# Binding a strand edge and an aromatic patch on an HsdR N-terminal domain protein

This site asks a binder to do two chemical jobs at once: satisfy the backbone hydrogen bonds of an exposed strand, and cover greasy side chains that lie among charged ones. The target is a type I restriction enzyme HsdR N-terminal domain-containing protein from Bacteroidota, and the binder is a 78-residue miniprotein. Every structure and binding outcome here comes from computation, not experiment.

Target sequence: MIKVNYPEPVFRFKEENGKEMIFDFIRKQWLLLNEEEWVRQNFIQFLVQELKYPLGLIAVEKEIQLGELKKRFDILVYDRDHKPWMLVECKAGEIALDEKVLHQVLRYNISMPANFLVITNGQFTCAWEKINDELKEISQMPVWK

Starting binder: MSILELLKKKFNQKAKVIREEDIPPNGIVKVDKDGNVSTTIIKSIDDVSDIDNLENSLEKDGTLIMGPSKEVLKELLQ

The predicted pose of the binder on its target:
Amino acid sequence: MIKVNYPEPVFRFKEENGKEMIFDFIRKQWLLLNEEEWVRQNFIQFLVQELKYPLGLIAVEKEIQLGELKKRFDILVYDRDHKPWMLVECKAGEIALDEKVLHQVLRYNISMPANFLVITNGQFTCAWEKINDELKEISQMPVWK
Amino acid sequence: MSILELLKKKFNQKAKVIREEDIPPNGIVKVDKDGNVSTTIIKSIDDVSDIDNLENSLEKDGTLIMGPSKEVLKELLQ
């Protein structure tokens, strides 16, 4: 279990036609505010402001072609060679990170070329390092690079 | 209670918001490493082309740029 010290982020916010919207500063677009989006946007702020991960190497809701399959990731952090380094799956805070949820996400992501896998619902965060096609749970977020 | 208030109460109550109505239409919002907020007005279409260079420079000191896309800025400055 990872301890996440969320910063005090500042978000752009608007209400449009009765719908509450939050601004995504990575993609420079307005998004409908819901629980999963709130988790995703706050986790991005943690990666950038607390962990100092390079903003220009973070992609959000990125679709990647893997052979004949296309896979979408909530947050993808690249290494300095522009190869996948960390994958983050964001869940709404009401979704418990129980064994079934964790196993399903880990199984989906074990074949990916990333070194680290992270699952978060905001309150709880789990992370693994991939070593020789096996996942080892880690207690701290890795230093980028 | 608004969705924003409910979500903040469940998770990260310390989050702050800047309401879009309080920001000039051609304003780029900057948030520095200490959480200080400032807004820079983009007055010329020529300045839009330099935003990528500005973002790279500000990223090194931990400043976040939360602004409209270049496409939106070009439309506003036409």
């Amino acid at each position: 279990m990872i301890k996440v010290n969320y910063p005090e982020p500042v978000f752009r916010f608007k209400e449009e036609n009765g719908k509450e919207m939050i601004f995504d500063f990575i993609r420079k677009q307005w998004l409908l505010l819901n629980e999963e989006e709130w988790v995703r946007q706050n986790f991005i702020q943690f990666l950038v402001q607390e962990l100092k991960y390079p903003l220009g190497l973070i992609a959000v809701e990125k679709e990647i072609q893997l052979g004949e399959l296309k896979k979408r990731f909530d947050i993808l952090v690249y290494d300095r060679d522009h190869k996948p380094w960390m994958l983050v799956e964001c869940k709404a805070g009401e979704i418990a990170l129980d064994e079934k949820v964790l196993h399903q996400v880990l199984r989906y992501n074990i074949s990916m070329p990333a070194n680290f896998l992270v699952i978060t619902n905001g309150q709880f965060t789990c992370a693994w390092e991939k070593i020789n096609d096996e996942l080892k749970e880690i207690s701290q977020m890795p230093v980028w690079k | 209670m608004s969705i924003l208030e409910l979500l903040k109460k469940k998770f990260n109550q310390k989050a702050k918001v800047i309401r879009e109505e309080d920001i000039p239409p051609n304003g780029i919002v900057k948030v520095d490493k200490d959480g200080n907020v400032s807004t820079t007005i983009i007055k010329s279409i020529d300045d839009v082309s330099d935003i990528d260079n500005l973002e790279n420079s500000l990223e090194k000191d931990g400043t976040l740029i939360m602004g409209p896309s270049k496409e939106v800025l070009k439309e506003l400055l036409q």

The binder's first helix lies against target W38, its first strand pairs with the target backbone from P9 to F13, and its last strand reaches target F25. Each variant is compared with the working design, the best so far. Residues belong to the binder unless marked as the target's.

## The aromatic patch and the neighboring sheet

With A15->R, predicted binding is greatly reduced. Alanine fits against target P9, F11 and W38, whereas the arginine variant has no reliable pose. A long, charged side chain probably cannot fit this nonpolar corner.

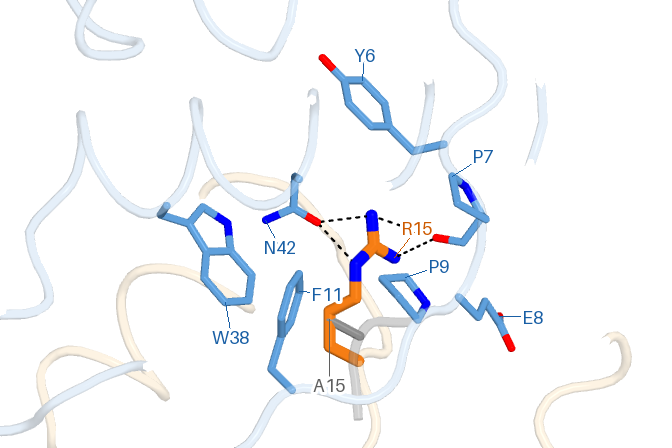
A15->R near target P9, F11 and W38, with the old side chain gray, the new one orange and target residues blue. In every panel, a dashed line is a polar contact in that particular model; the text follows the consensus of the predictions, so the two can differ.

The variant combining A15->S and M66->Y is expected to be a weaker binder. Serine keeps target P9 and F11 but loses W38. On the last strand, tyrosine touches target R12 and hydrogen-bonds to the V10 backbone, giving up methionine's packing against target V10 and F25. Either loss of nonpolar contact could matter.

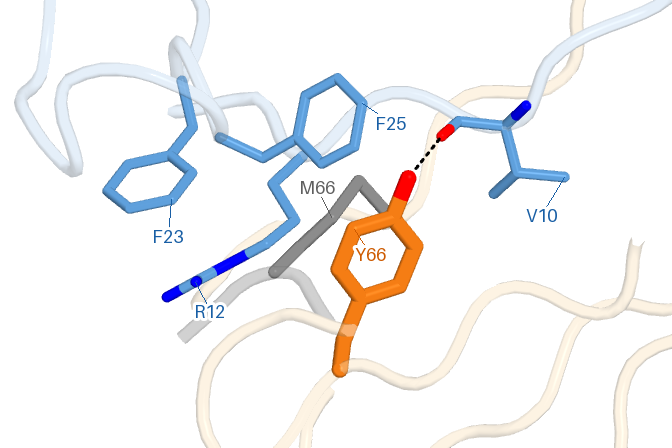
M66->Y beside target V10, R12, F23 and F25.

V29->D leaves predicted binding essentially unchanged. On the second strand, valine's contact with target R12 becomes a salt bridge. The attraction may only repay the cost of stripping water from the charges.

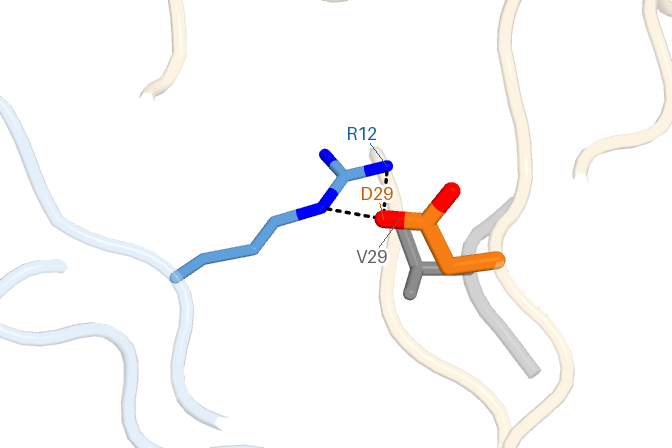
V29->D next to target R12.

F11->E gives what is expected to be a weaker binder. The phenylalanine, on the first helix, lies against target Y6, W38, N42 and G122; with glutamate, the complex cannot be placed with confidence. A carboxylate seems a poor substitute for a ring in this patch.

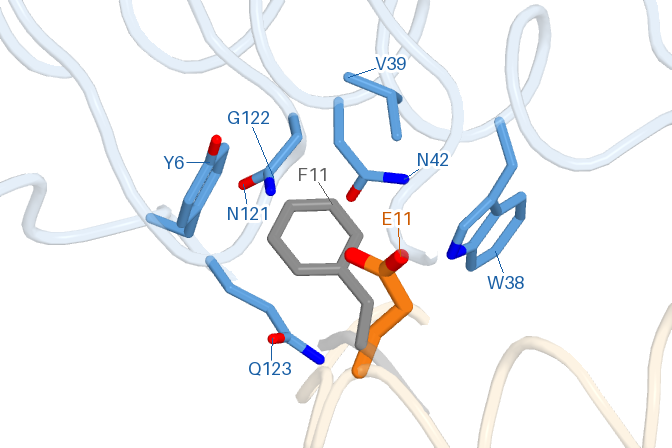
F11->E among target Y6, W38, N42 and G122.

For V37->I with L64->V, predicted binding stays about the same. Position 37, on the third strand, still touches target V10. On the last strand, the shorter valine keeps target F25 but no longer reaches V48 or Q49. Together, these conservative replacements appear tolerated.

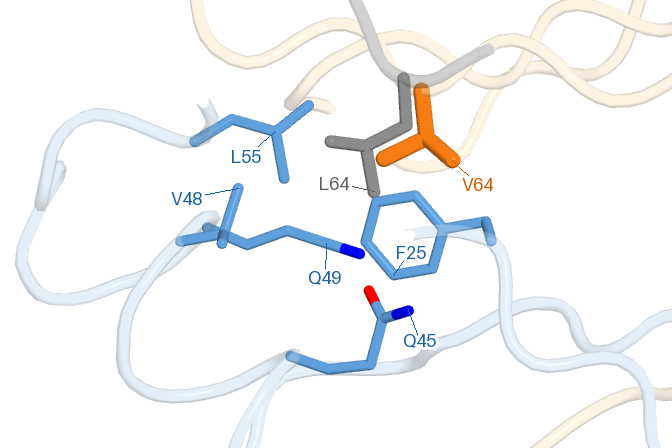
L64->V facing target F25, V48 and Q49.

## The rim and the contacts inside it

Predicted binding is improved by N12->K with I51->L, and this variant becomes the working design. In the loop after the first helix, lysine gives up asparagine's hydrogen bond to target N42. Neither it nor position 51, in the second helix, holds a steady target contact. F11 gains target E35 and V39, but that also happens in earlier variants that bring no improvement, so the contacts do not explain the gain.

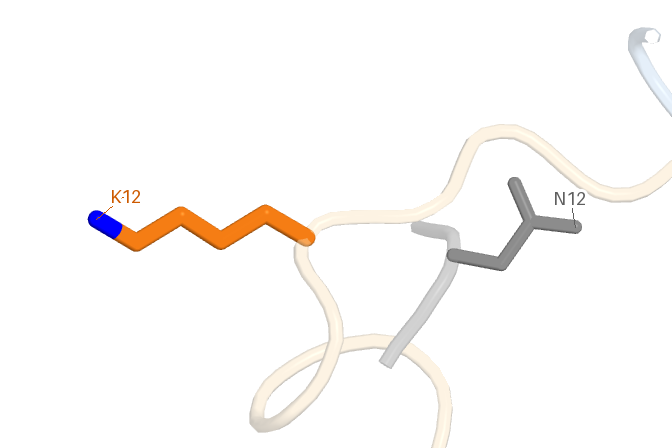
N12->K, with the old binder overlaid on the new pose and no target residue near enough to show.

Pairing N56->L with M66->I reduces predicted binding. Leucine gives the second helix a new contact with target F25. However, methionine in the working design spans target V10, R12, F23 and F25, and isoleucine retains only R12. The shorter, branched side chain may lack the reach, though the pair cannot be separated.

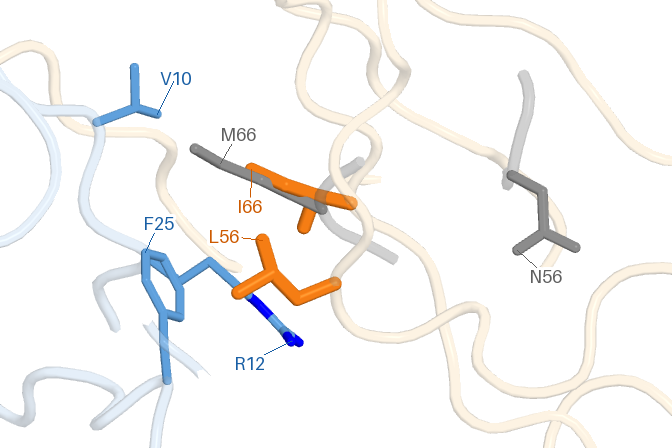
M66->I and N56->L near target V10, R12 and F25, with the old binder overlaid on the new pose.

F11->Y with S69->A makes no appreciable difference to predicted binding. Tyrosine preserves the ring's contacts with target E35, W38, V39, G93, G122 and Q123, adding hydrogen bonds to target E35 and the G93 backbone. Alanine drops a marginal loop contact with target K28. Keeping the ring seems to matter more than adding the hydroxyl.

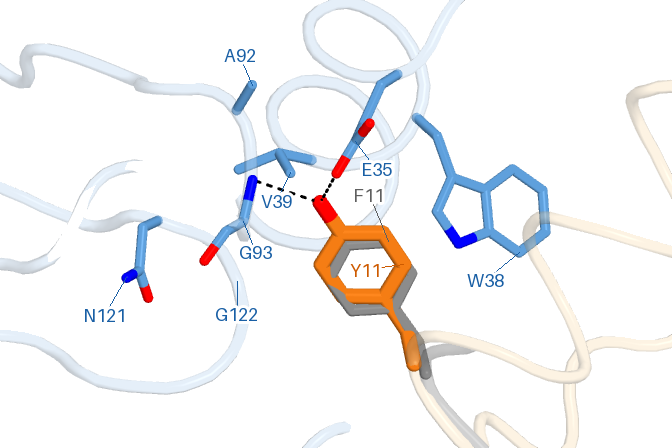
F11->Y among target E35, W38, V39, G93 and G122.

On its own, M66->Y is expected to make a weaker binder. Tyrosine again hydrogen-bonds to the target V10 backbone and touches R12, but loses target F23 and F25. This isolates a cost at position 66 and suggests that flexible methionine covers the aromatic surface better than a rigid ring does.

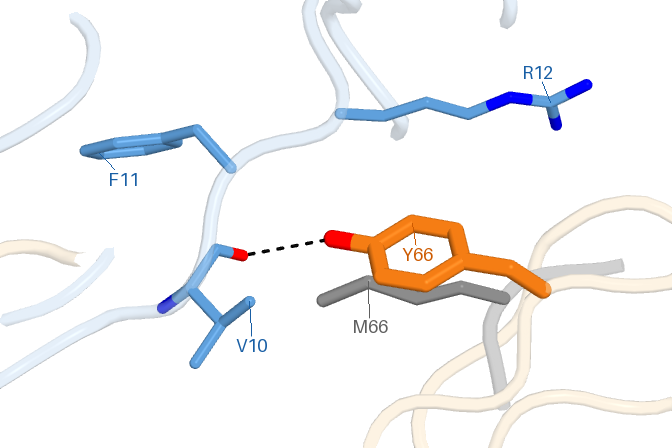
M66->Y beside target V10, F11 and R12, with the old binder overlaid on the new pose.

## The first helix and the loop after the paired strand

When F11->M accompanies I23->L, predicted binding is sharply reduced. Methionine keeps target W38, G93 and G122 but loses E35, V39 and Q123, while leucine lets go of target R12. A thin chain probably fills the patch less well than a ring, although the loop replacement may share the blame.

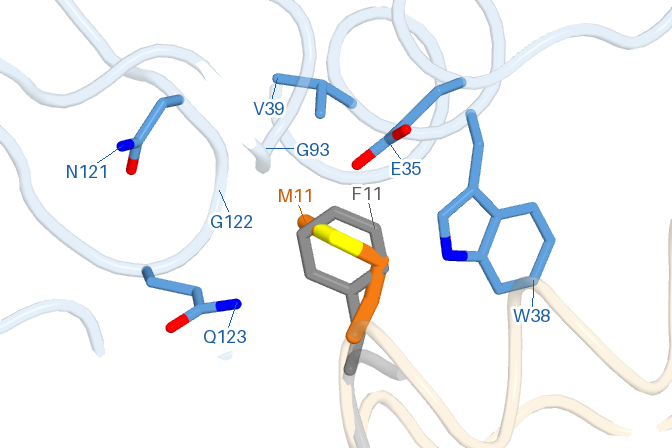
F11->M among target E35, W38, V39, G93 and Q123.

The variant with F11->K and I23->L is expected to be a much weaker binder. No dependable pose remains to show what replaces the ring's packing or isoleucine's contact with target R12. Despite the nearby target E35, a positive charge at position 11 plausibly suffers from burial as a negative one does.

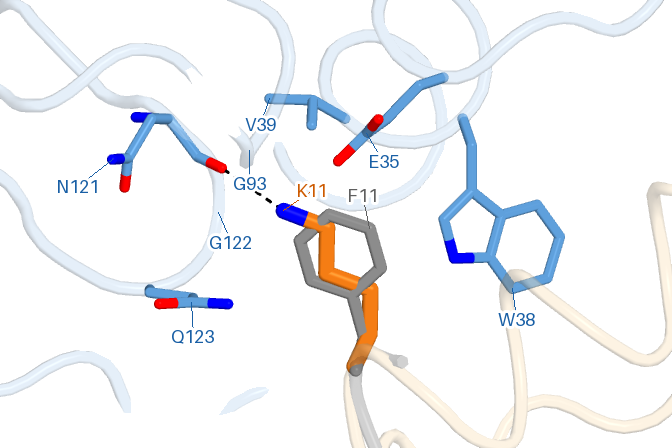
F11->K near target E35, W38 and V39.

Predicted binding is reduced with I3->N and E59->W. Near the start of the first helix, asparagine trades packing against target E20 and L33 for a hydrogen bond to the L33 backbone. In the second helix, tryptophan touches target V48 where glutamate touched L55. Lost nonpolar cover is one possible cause, but neither replacement is tested alone.

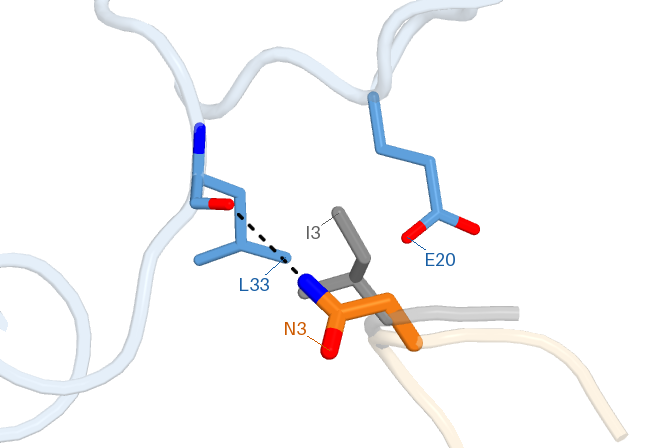
I3->N beside target E20 and L33.

E20->R together with L64->H is expected to give a far weaker binder, with no trustworthy pose. The original glutamate forms a salt bridge with target R12, pairs its backbone with target F13 and touches target K14 and W30. Arginine would bring like charges together, while histidine puts a more polar ring where leucine meets target F25 and V48. Both could contribute.

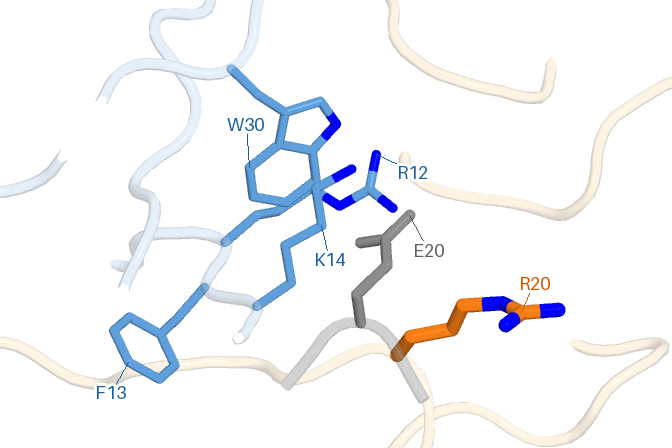
E20->R near target R12, F13, K14 and W30.

## The second helix and the charged contacts

S49->P reduces predicted binding. Neither residue makes a steady contact with the target, but contacts with target E8, V10 and R12 are lost elsewhere. Proline restricts the backbone and may disturb the second helix, which would make the effect indirect.

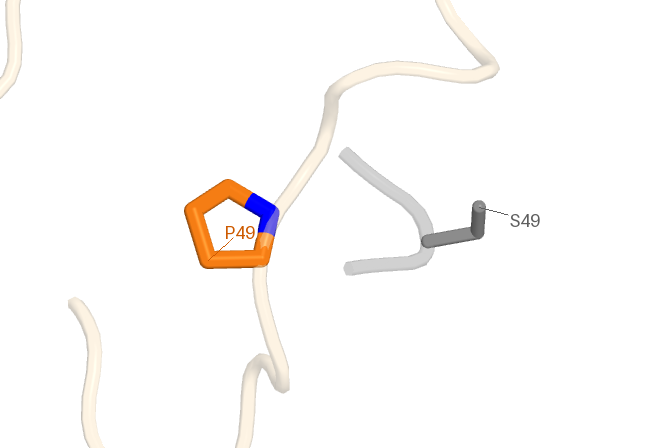
S49->P, with the old binder overlaid on the new pose and no target residue within drawing range.

With E20->D, predicted binding is greatly improved, and the replacement joins the working design. Aspartate keeps the salt bridge to target R12, the backbone pairing with target F13 and the contacts with target K14 and W30. Elsewhere, I65 gains a backbone hydrogen bond with target K28, and M66 loses target V10. These small shifts do not explain so large a gain; the shorter acid may hold the same interactions with less flexibility.

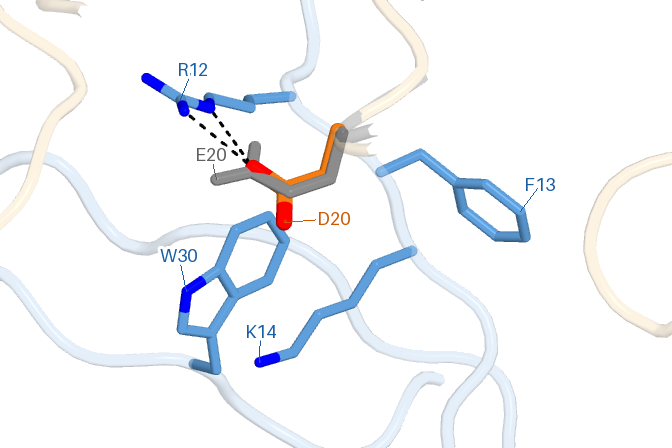
E20->D beside target R12, F13, K14 and W30.

Combining F11->K with D20->V produces what is expected to be a much weaker binder. The model finds no convincing pose. The variant removes both the ring against target W38 and the acid that pairs with target R12, so their separate costs are unknown.

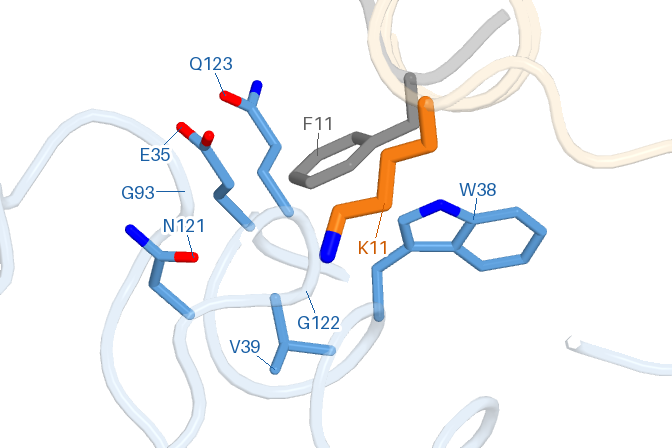
F11->K facing target E35, W38, V39 and G122.

For K14->M with D32->E, predicted binding is strongly reduced. In the loop before the first strand, methionine still touches target E8 but cannot complement its charge. On the second strand, glutamate loses the backbone hydrogen bond that position 32 makes with target Q49. Either may contribute, though these modest changes do not clearly account for the size of the drop.

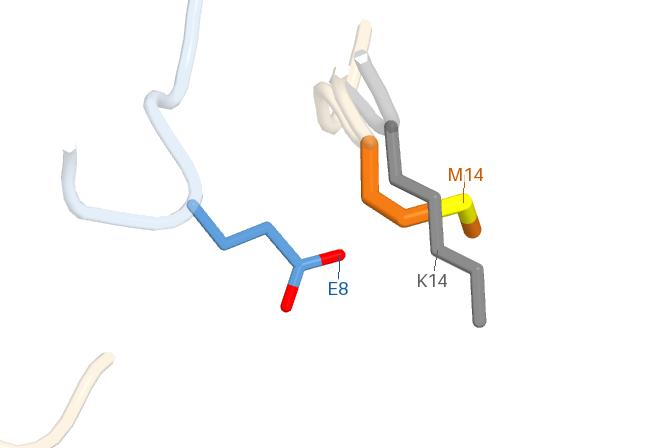
K14->M next to target E8.

## The complete interface

The best design carries N12->K, I51->L and E20->D. It is expected to be a much stronger binder than the start, and its interface is modelled with confidence.

Final binder: MSILELLKKKFKQKAKVIRDEDIPPNGIVKVDKDGNVSTTIIKSIDDVSDLDNLENSLEKDGTLIMGPSKEVLKELLQ

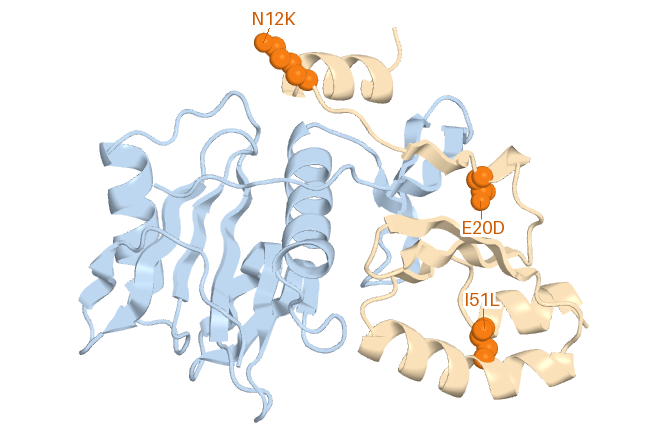
The final complex, with the target pale blue, the binder pale orange and side chains that differ from the start as orange spheres.

The predictions favor a binder that preserves the backbone pairing of K16, I18 and D20 with the target strand, and covers target L33 and W38 with the nonpolar I3, L4 and L7. Position 11 suits an aromatic ring, phenylalanine or tyrosine, and position 15 a small side chain such as alanine. Position 20 suits an acid facing target R12, with aspartate clearly preferred to glutamate. Against target F23 and F25, methionine is the best residue tried at position 66, while neighboring position 64 appears to accept leucine or valine.

The predictions argue against charge at position 11, arginine at 15, tyrosine at 66 and proline at 49. Paired replacements also advise caution about removing the acid at 20 or altering I3, K14, I23 or D32. An added hydrogen bond or salt bridge does not by itself promise better predicted binding, especially when it displaces nonpolar packing.